# Side-chain swaps in a nanobody against a bacterial MmcQ-like protein

The surface this nanobody covers on its target, a bacterial MmcQ-like protein, is built mostly from loops and strands. One loop places a phenylalanine near two aspartates, another presents tyrosine, histidine and methionine, and the strands mix hydrophobic side chains with lysines.

Target sequence: MNPNTTLHKYLINLPAALLDYPFGDDIHVYKVEGKVFAIYFEDAKSKRLNLKCDPVLAEQLRMVFSEVTPGYHMNKKHWNTVDLTGNLPQSEVFKQIDHSYALIVKKLPKAVKQRLRIQHEGLAWLS

Starting nanobody: QVQLVETGGGLVQPGGSLRLSCTASGFTVSEVFMNWVRQAPGKGLEWLSGISGISGGTYYADSVKGRFTISRDNAKNTLYLQMNSLQPDDTAVYFCAKTGYEVIDDRLKVSFDIWGQGTQVTVSS

This is the structural model for those sequences.
């Protein structure tokens, strides 16, 4: 993925986000504290993003948006795949990114969350 | 059916060359990271080379760099390994394998999830 894209900038600017390329440049893995909150991948015809999602919301999003499907190569209960090539508004993609990120960060150990909250004003909502 | 089939192995003299082929069915080789791995008699698995799906970037273990070349033909859905300057210690069963991943407990786990049957390469005088 081009590092100057709006999508990349949104993902990498989440507090303490790190990007990893475990398979060369084909798959972009976004992590916080060693845990995955997004996986970006593309082929000649599609650009896709795997995101963690509450299981109930995940099923609802799949019913509402044709661009949202069960997570590709992921646990299907907790992960969705979002097709970025379609007509899904950018604001909806960002909402789903925020949701995934929040799920990961909320499960971090209390001491880790406290450190992140001190280091990053955007995480003041962690308690 | 998801399958990888290697061909092209055989007997070759030291200094010789062989080209291995690996044809995939059930998935597209240019969408995934593909690998060559070998197992010499009585030894463990040794990763040799890989090729990234979209970009086509190539990667080599130090033991084969300069002698082996990985490539693919996307129209034939086929991966290749050109092996030059073969020596007796290159004798092994050669496998192609697809890299896969899972996310378990929100951590990435990487493994080879689809393997071919292997093809024997024997280098002897």
């Amino acid at each position: 993925m081009n590092p100057n894209t709006t999508l990349h900038k949104y993902l990498i600017n989440l507090p303490a986000a790190l990007l990893d390329y475990p398979f060369g440049d084909d798959i972009h893995v976004y992590k916080v504290e060693g845990k995955v909150f997004a996986i970006y991948f593309e082929d000649a015809k599609s650009k896709r993003l795997n995101l963690k999602c509450d299981p109930v919301l995940a099923e609802q999003l799949r019913m509402v948006f044709s661009e949202v499907t069960p997570g590709y190569h992921m646990n299907k209960k907790h992960w969705n795949t979002v097709d970025l090539t379609g007509n899904l508004p950018q604001s909806e993609v960002f909402k789903q990114i925020d949701h995934s990120y929040a799920l990961i960060v909320k499960k971090l150990p209390k001491a880790v969350k406290q450190r992140l909250r001190i280091q990053h004003e955007g995480l003041a909502w962690l308690s | 059916q998801v399958q990888l089939v290697e061909t092209g192995g055989g007997l070759v003299q030291p200094g010789g060359s062989l080209r291995l082929s690996c044809t995939a069915s059930g998935f597209t080789v240019s969408e995934v990271f593909m690998n060559w791995v070998r197992q010499a008699p009585g030894k463990g698995l040794e990763w040799l080379s890989g090729i990234s799906g979209i970009s086509g970037g190539t990667y080599y273990a130090d033991s084969v760099k300069g002698r082996f070349t990985i490539s693919r033909d996307n129209a034939k859905n086929t991966l290749y390994l050109q092996m030059n300057s073969l020596q007796p210690d290159d004798t092994a069963v050669y496998f192609c394998a697809k890299t896969g991943y899972e996310v378990i407990d929100d951590r990435l786990k990487v493994s080879f999830d689809i393997w071919g049957q292997g093809t024997q390469v024997t280098v002897s005088s």

All structures and binding changes described here are computed, not measured in the lab.

At the start, binder Phe33 in CDR1, the first antigen-binding loop, rests on target Phe23. CDR2 hydrogen-bonds to target Asp25 and Asp26, while CDR3 stretches from target Phe23 to Lys35 and Lys52. Each variant is compared with the template, meaning the best design so far, and every swap is in the binder.

## Glu31→Asp and Asp106→Asn

Predicted affinity after Glu31→Asp and Asp106→Asn stands below that of the template, here the starting design. Binder Glu31, in CDR1, lies near the like-charged target Asp43. Binder Asp106, in CDR3, touches target Lys35 and Ile104, pairs backbones with target Val36 and forms a salt bridge with target Lys52.

The variant cannot be placed reliably, so its contacts are unknown. Asparagine resembles aspartate in shape but lacks its charge, a plausible cost, although the two swaps cannot be separated.

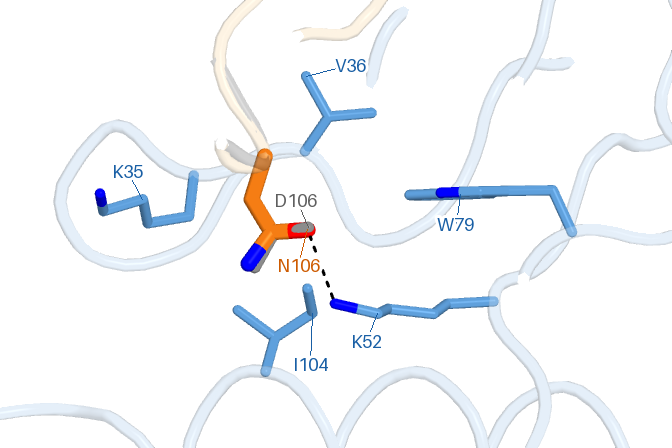
Asp106→Asn, with the old side chain gray, the new one orange, and target Lys35, Val36, Lys52 and Ile104 blue. Each close-up shows one of several predicted models, with close polar atoms joined by dashes; some don't hold up in repeat predictions, and the text doesn't count them.

## Gly53→Lys

Gly53→Lys is predicted to stabilize the complex. In CDR2, glycine offers only a backbone hydrogen bond to target Asp26. Lysine keeps that bond, lies against the same aspartate and hydrogen-bonds to the backbone of target Glu42. A long, positive side chain probably suits this acidic patch.

Elsewhere, binder Tyr101 and Val103 gain backbone hydrogen bonds to target His73, and binder Glu31 no longer sits close to target Asp43. Lys53 joins the template.

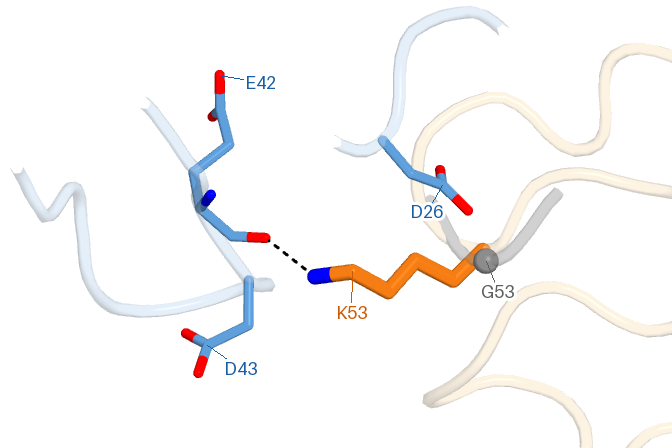
Gly53→Lys beside target Asp26, Glu42 and Asp43.

## Phe33→Met and Gly57→Ser

The prediction marks Phe33→Met with Gly57→Ser as affinity-reducing. Methionine still touches target Phe23, and the new CDR2 serine adds a hydrogen bond to target Asp25, while binder Arg107 stops resting on target Lys35. A flexible chain may replace ring-to-ring packing poorly, but either swap could be responsible. Neither is kept.

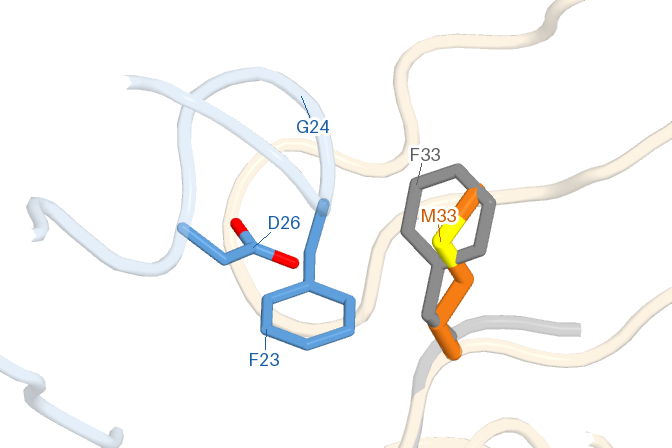
Phe33→Met beside target Phe23, Gly24 and Asp26.

## Ile54→Leu and Tyr101→Trp

With Ile54→Leu and Tyr101→Trp, affinity is estimated to be higher than the template's. In CDR3, tyrosine touches target Ile27 and His73. Tryptophan keeps these and the backbone bond to His73, and also reaches target Phe23, Ile39 and Tyr72. In CDR2, leucine retains the backbone bond to target Asp26 and contact with Glu42, but gives up packing against target Asp25 and Asp26.

The larger ring plausibly fills a mostly hydrophobic pocket better, though this pair alone cannot assign credit. Both swaps enter the template.

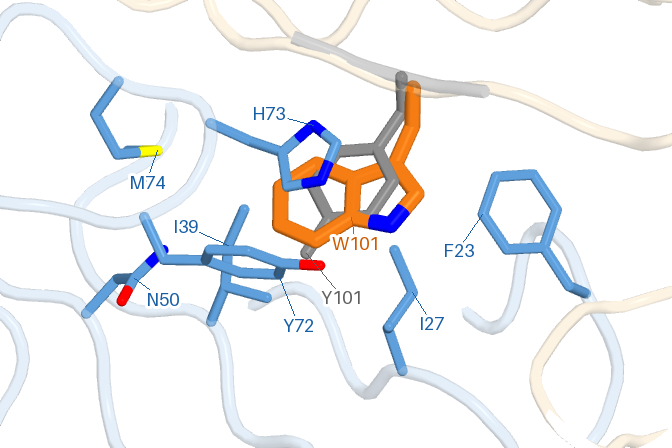
Tyr101→Trp among target Phe23, Ile27, Ile39, Tyr72 and His73.

## Lys53→Gly and Trp101→Tyr

Lys53→Gly with Trp101→Tyr gives a predicted loss of affinity. Glycine surrenders the packing against target Asp26 and the bond to target Glu42, and tyrosine loses target Tyr72 and the backbone bond to target His73. This variant is simply the starting design plus Leu54, so leucine alone does not reproduce the template's advantage. The template stays.

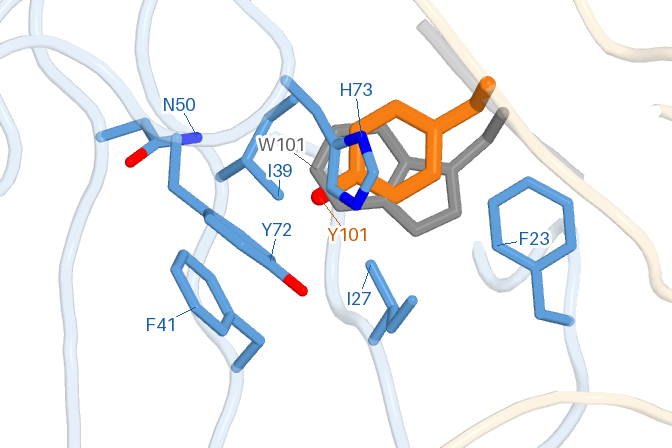
Trp101→Tyr among target Phe23, Ile27, Ile39, Tyr72 and His73.

## Phe33→Arg

Computed affinity after Phe33→Arg stands far below the template's. Arginine still lies against target Phe23 and even hydrogen-bonds to its backbone, while binder Tyr59 loses touch with target Gly24. As a lone swap, it shows that position 33 matters to the prediction. Presumably one extra bond cannot repay replacing an aromatic ring with a charged group that prefers water. Phe33 stays.

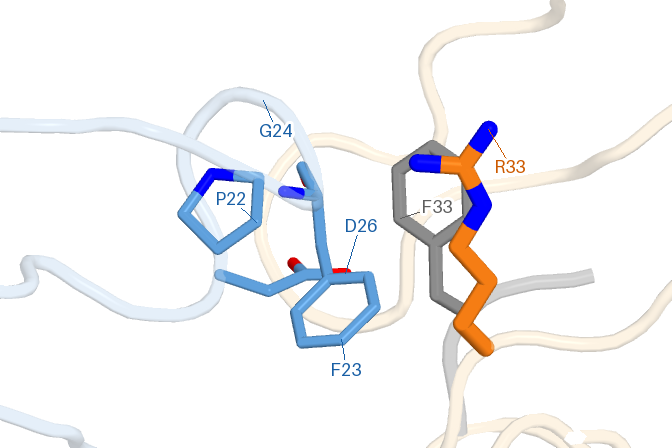
Phe33→Arg beside target Pro22, Phe23, Gly24 and Asp26.

## Phe33→Asn and Tyr59→Phe

Phe33→Asn with Tyr59→Phe is expected to destabilize the complex greatly. The small, polar asparagine only grazes target Phe23 and Asp26. In CDR2, Tyr59 touches target Gly24 and bonds to the backbone of target Asp25, whereas phenylalanine, lacking the hydroxyl, holds no lasting contact. Binder Ser52 and Ser55 also lose their bonds to that aspartate, suggesting a looser grip on the whole loop. Both swaps are dropped.

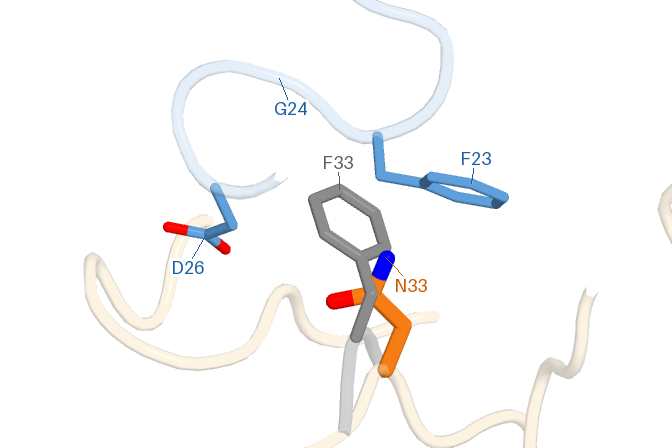
Phe33→Asn beside target Phe23, Gly24 and Asp26.

## Asp106→Trp

Asp106→Trp is modelled as strongly affinity-reducing. In this template the aspartate forms salt bridges with target Lys52 and Lys107 and pairs backbones with target Val36. With tryptophan, no dependable arrangement of the complex emerges. A bulky, neutral ring is probably a poor match for a site that accommodates a small acid among lysines. Asp106 stays.

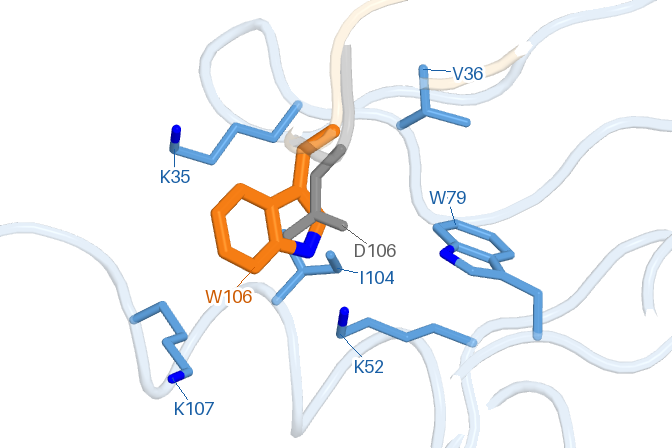
Asp106→Trp among target Lys35, Val36, Lys52, Ile104 and Lys107.

## Leu54→Ser and Ser55→Tyr

The variant carrying Leu54→Ser and Ser55→Tyr has a higher estimated affinity than the template. Leucine's contacts with target Asp26 and Glu42 disappear, as does the bond from Ser55 to target Asp25, and neither new CDR2 residue engages the target consistently.

Their own contacts therefore do not explain the gain. It may be indirect, since binder Phe33 now touches target Asp26, binder Ser52 bonds to that aspartate, and binder Val103 meets target Trp79. Both swaps enter the template.

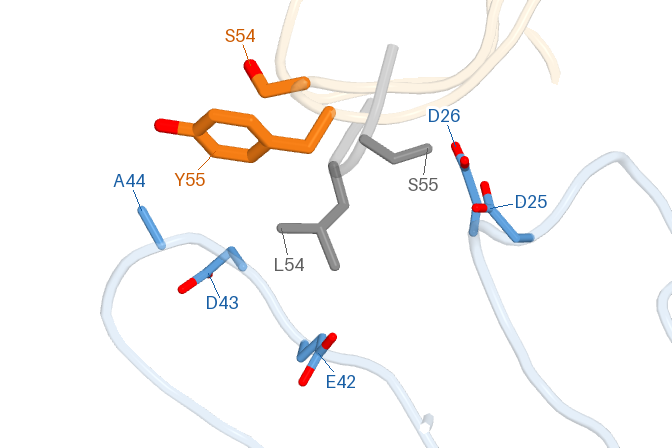
Leu54→Ser and Ser55→Tyr near target Asp25, Asp26, Glu42 and Asp43.

## Ser52→Arg and Asp106→Leu

Ser52→Arg with Asp106→Leu brings a large predicted loss of affinity. In CDR2, Ser52 hydrogen-bonds to target Asp25 and Asp26, and arginine may be too long there despite its complementary charge. Leucine cannot replace aspartate's salt bridge to target Lys52. The variant's placement is too uncertain to check either idea, and neither swap is kept.

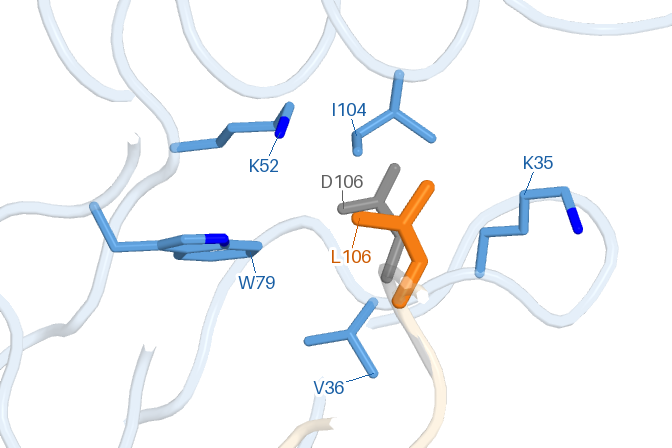
Asp106→Leu among target Lys35, Val36, Lys52 and Ile104.

## Phe33→Met and Thr99→Ser

Predicted affinity after Phe33→Met and Thr99→Ser falls below the template's. Both positions still touch target Phe23, but methionine misses target Asp26, and binder Ser52 loses both its aspartate bonds. Serine also removes a methyl group from CDR3. The result fits a preference for a ring at position 33, although methionine is again not tested alone. The template stays.

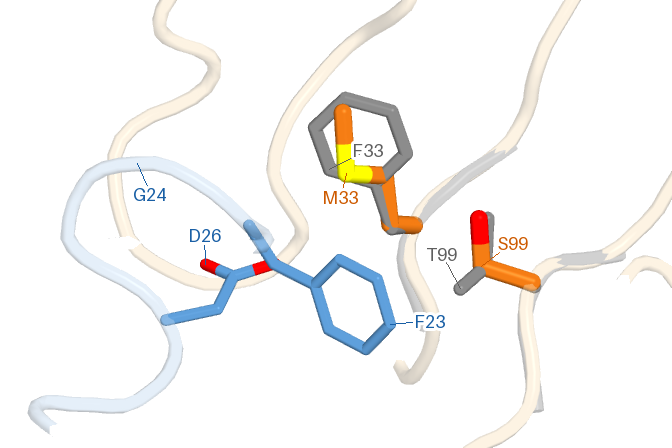
Phe33→Met and Thr99→Ser beside target Phe23, Gly24 and Asp26.

## Trp101→Tyr

Trp101→Tyr is predicted to destabilize the complex severely. Tyrosine keeps target Phe23, Ile27 and His73 within reach, but loses target Ile39, Tyr72 and the backbone bond to His73. Binder Phe33 and Ser52 also lose contacts with the target's acidic loop.

This variant isolates position 101 and supports the inference that tryptophan's two fused rings span a pocket that one ring only partly fills. Trp101 stays.

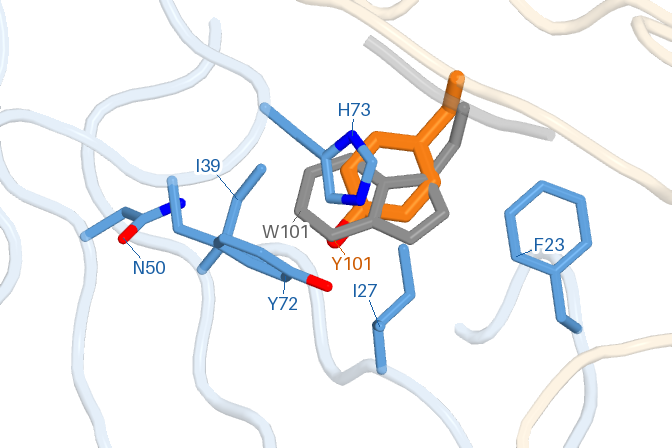
Trp101→Tyr among target Phe23, Ile27, Ile39, Tyr72 and His73.

## Thr99→Ser and Trp101→Phe

The prediction classes Thr99→Ser with Trp101→Phe as affinity-reducing. Serine maintains contact with target Phe23. Phenylalanine picks up target Phe41 but, like tyrosine, loses target Ile39, Tyr72 and the backbone bond to His73. The penalty is milder than for tyrosine alone, perhaps because no hydroxyl needs accommodating, though the second swap clouds the comparison. Neither is kept.

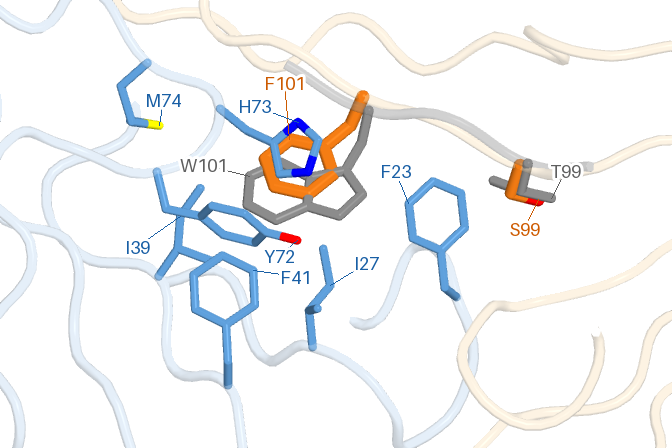
Trp101→Phe and Thr99→Ser among target Phe23, Ile27, Ile39, Phe41, Tyr72 and His73.

## Lys53→Gly and Trp101→Tyr alongside Ser54 and Tyr55

On the current template, Lys53→Gly with Trp101→Tyr yields a far lower estimated affinity. Glycine retains only the backbone bond to target Asp26, and tyrosine again covers less of the pocket. Binder positions 101 and 103 both lose their backbone bonds to target His73. The same pair costs less on the earlier template, a reminder that a swap's effect can depend on its neighbours. The template stays.

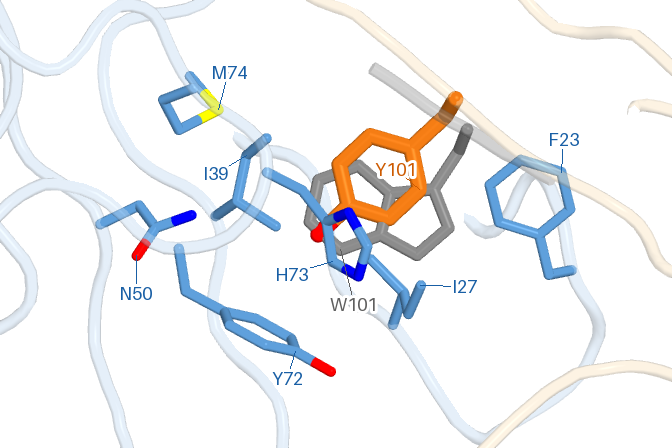
Trp101→Tyr among target Phe23, Ile27, Ile39, Tyr72, His73 and Met74.

## Phe33→Ser and Lys53→His

Phe33→Ser with Lys53→His leads to a steep loss in predicted affinity. Serine scarcely reaches target Phe23. Histidine keeps the contacts with target Asp26 and adds target Ile27, but lacks lysine's bond to target Glu42. Binder Ser54 and Tyr55 bond to that glutamate instead, apparently without compensating. Lost aromatic packing and reduced positive charge may both contribute, and both swaps are dropped.

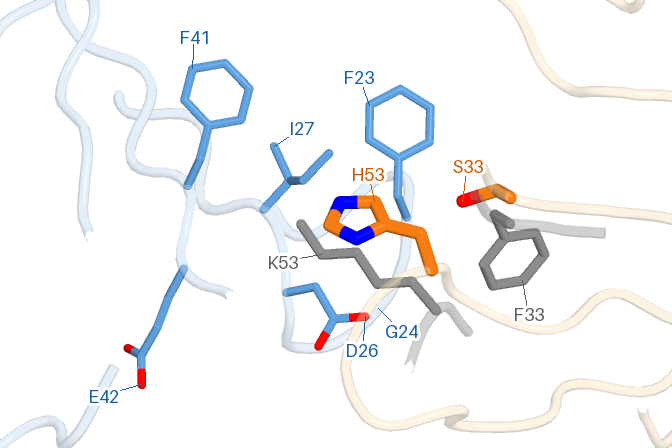
Lys53→His and Phe33→Ser near target Phe23, Asp26, Ile27 and Glu42.

## Gly57→Asp

Modelled affinity after Gly57→Asp stands far below the template's. This CDR2 glycine only brushes target Asp25, and aspartate finds no stable partner, so direct contacts explain little. However, binder Ser52 loses its bonds to target Asp25 and Asp26, even as binder Ser54 gains bonds to the latter. An added side chain may reshape CDR2, or its negative charge may be repelled by the acidic loop. Gly57 stays.

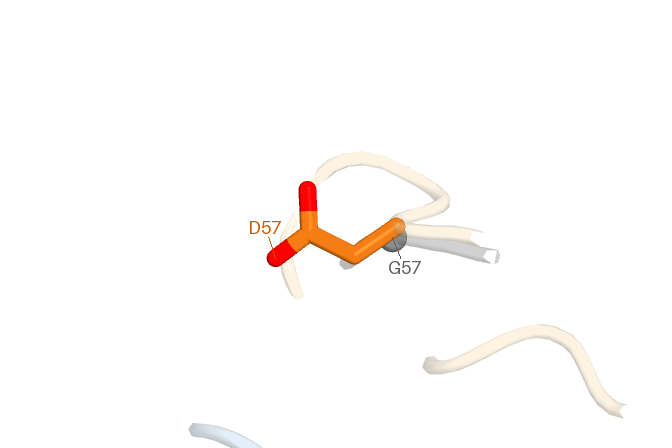
Gly57→Asp, with no target residue near enough to be drawn.

## Arg107→Glu

Arg107→Glu is expected to destabilize the complex. In CDR3, arginine rests against the like-charged target Lys35 and hydrogen-bonds to the backbone of target Gly34. Glutamate forms a salt bridge with that lysine but loses the backbone bond. Binder Ser52 also releases target Asp25, and binder Leu108 leaves target Ile27. These losses seem to outweigh the better charge pairing, and Arg107 stays.

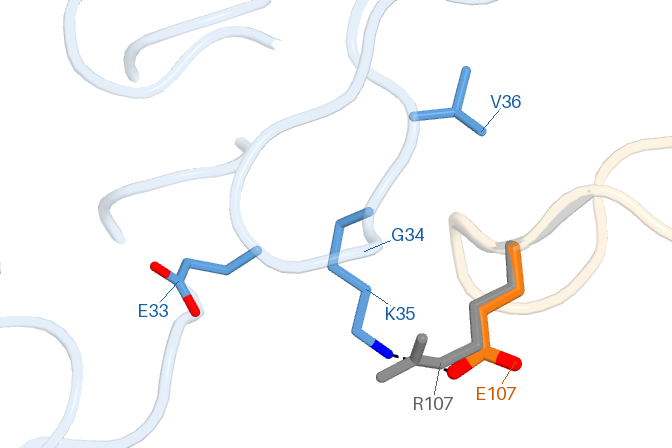
Arg107→Glu beside target Glu33, Gly34, Lys35 and Val36.

## Tyr55→Asp and Asp106→Ser

Tyr55→Asp with Asp106→Ser is computed to be strongly affinity-reducing. Position 55, previously without a regular partner, now puts a negative charge near target Asp25. Serine at 106 preserves the backbone pairing with target Val36 and contact with Lys35, but loses target Ile104 and the salt bridge to target Lys52. Added repulsion and lost attraction could each contribute. Neither swap is kept.

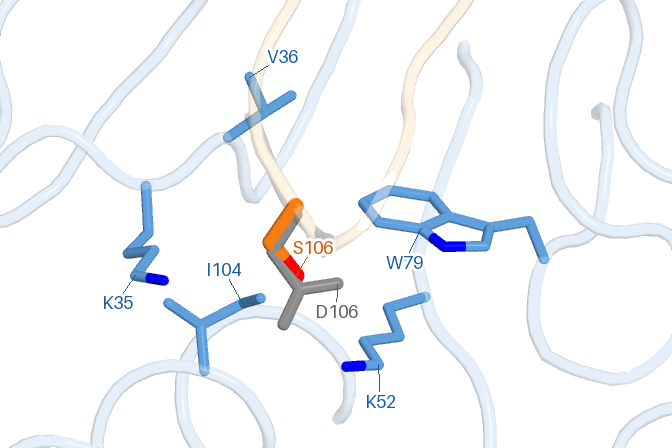
Asp106→Ser among target Lys35, Val36, Lys52 and Ile104.

## What this target wants from a binder

The best design overall carries Gly53→Lys, Ile54→Ser, Ser55→Tyr and Tyr101→Trp relative to the start. Its predicted binding is far better than the starting design's, and its modelled interface is moderately confident.

Final sequence: QVQLVETGGGLVQPGGSLRLSCTASGFTVSEVFMNWVRQAPGKGLEWLSGISKSYGGTYYADSVKGRFTISRDNAKNTLYLQMNSLQPDDTAVYFCAKTGWEVIDDRLKVSFDIWGQGTQVTVSS

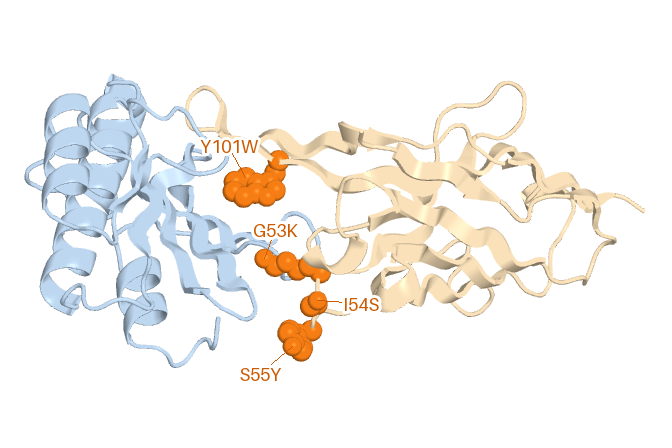
The whole final complex, with the target pale blue, the binder pale orange and the side chains that differ from the start as orange spheres.

The predictions favor aromatic packing around target Phe23, with phenylalanine at binder position 33 and tryptophan at 101, where it extends to target Ile39 and Tyr72. Facing target Asp25, Asp26 and Glu42, they favor lysine at binder position 53 and glycine at 57. Ser54 and Tyr55 are favored as a pair, for unclear reasons. Binder Ser52, Tyr59 and Thr99 seem worth keeping, although none is changed alone.

Near the target's lysines, the predictions favor a small acid at binder position 106 to pair with target Lys52, and arginine at 107 to reach the backbone of target Gly34. They disfavor non-aromatic residues at binder position 33, single rings at 101, neutral replacements at 106, glutamate at 107 and added acids in CDR2, even when such a swap brings a new hydrogen bond or salt bridge.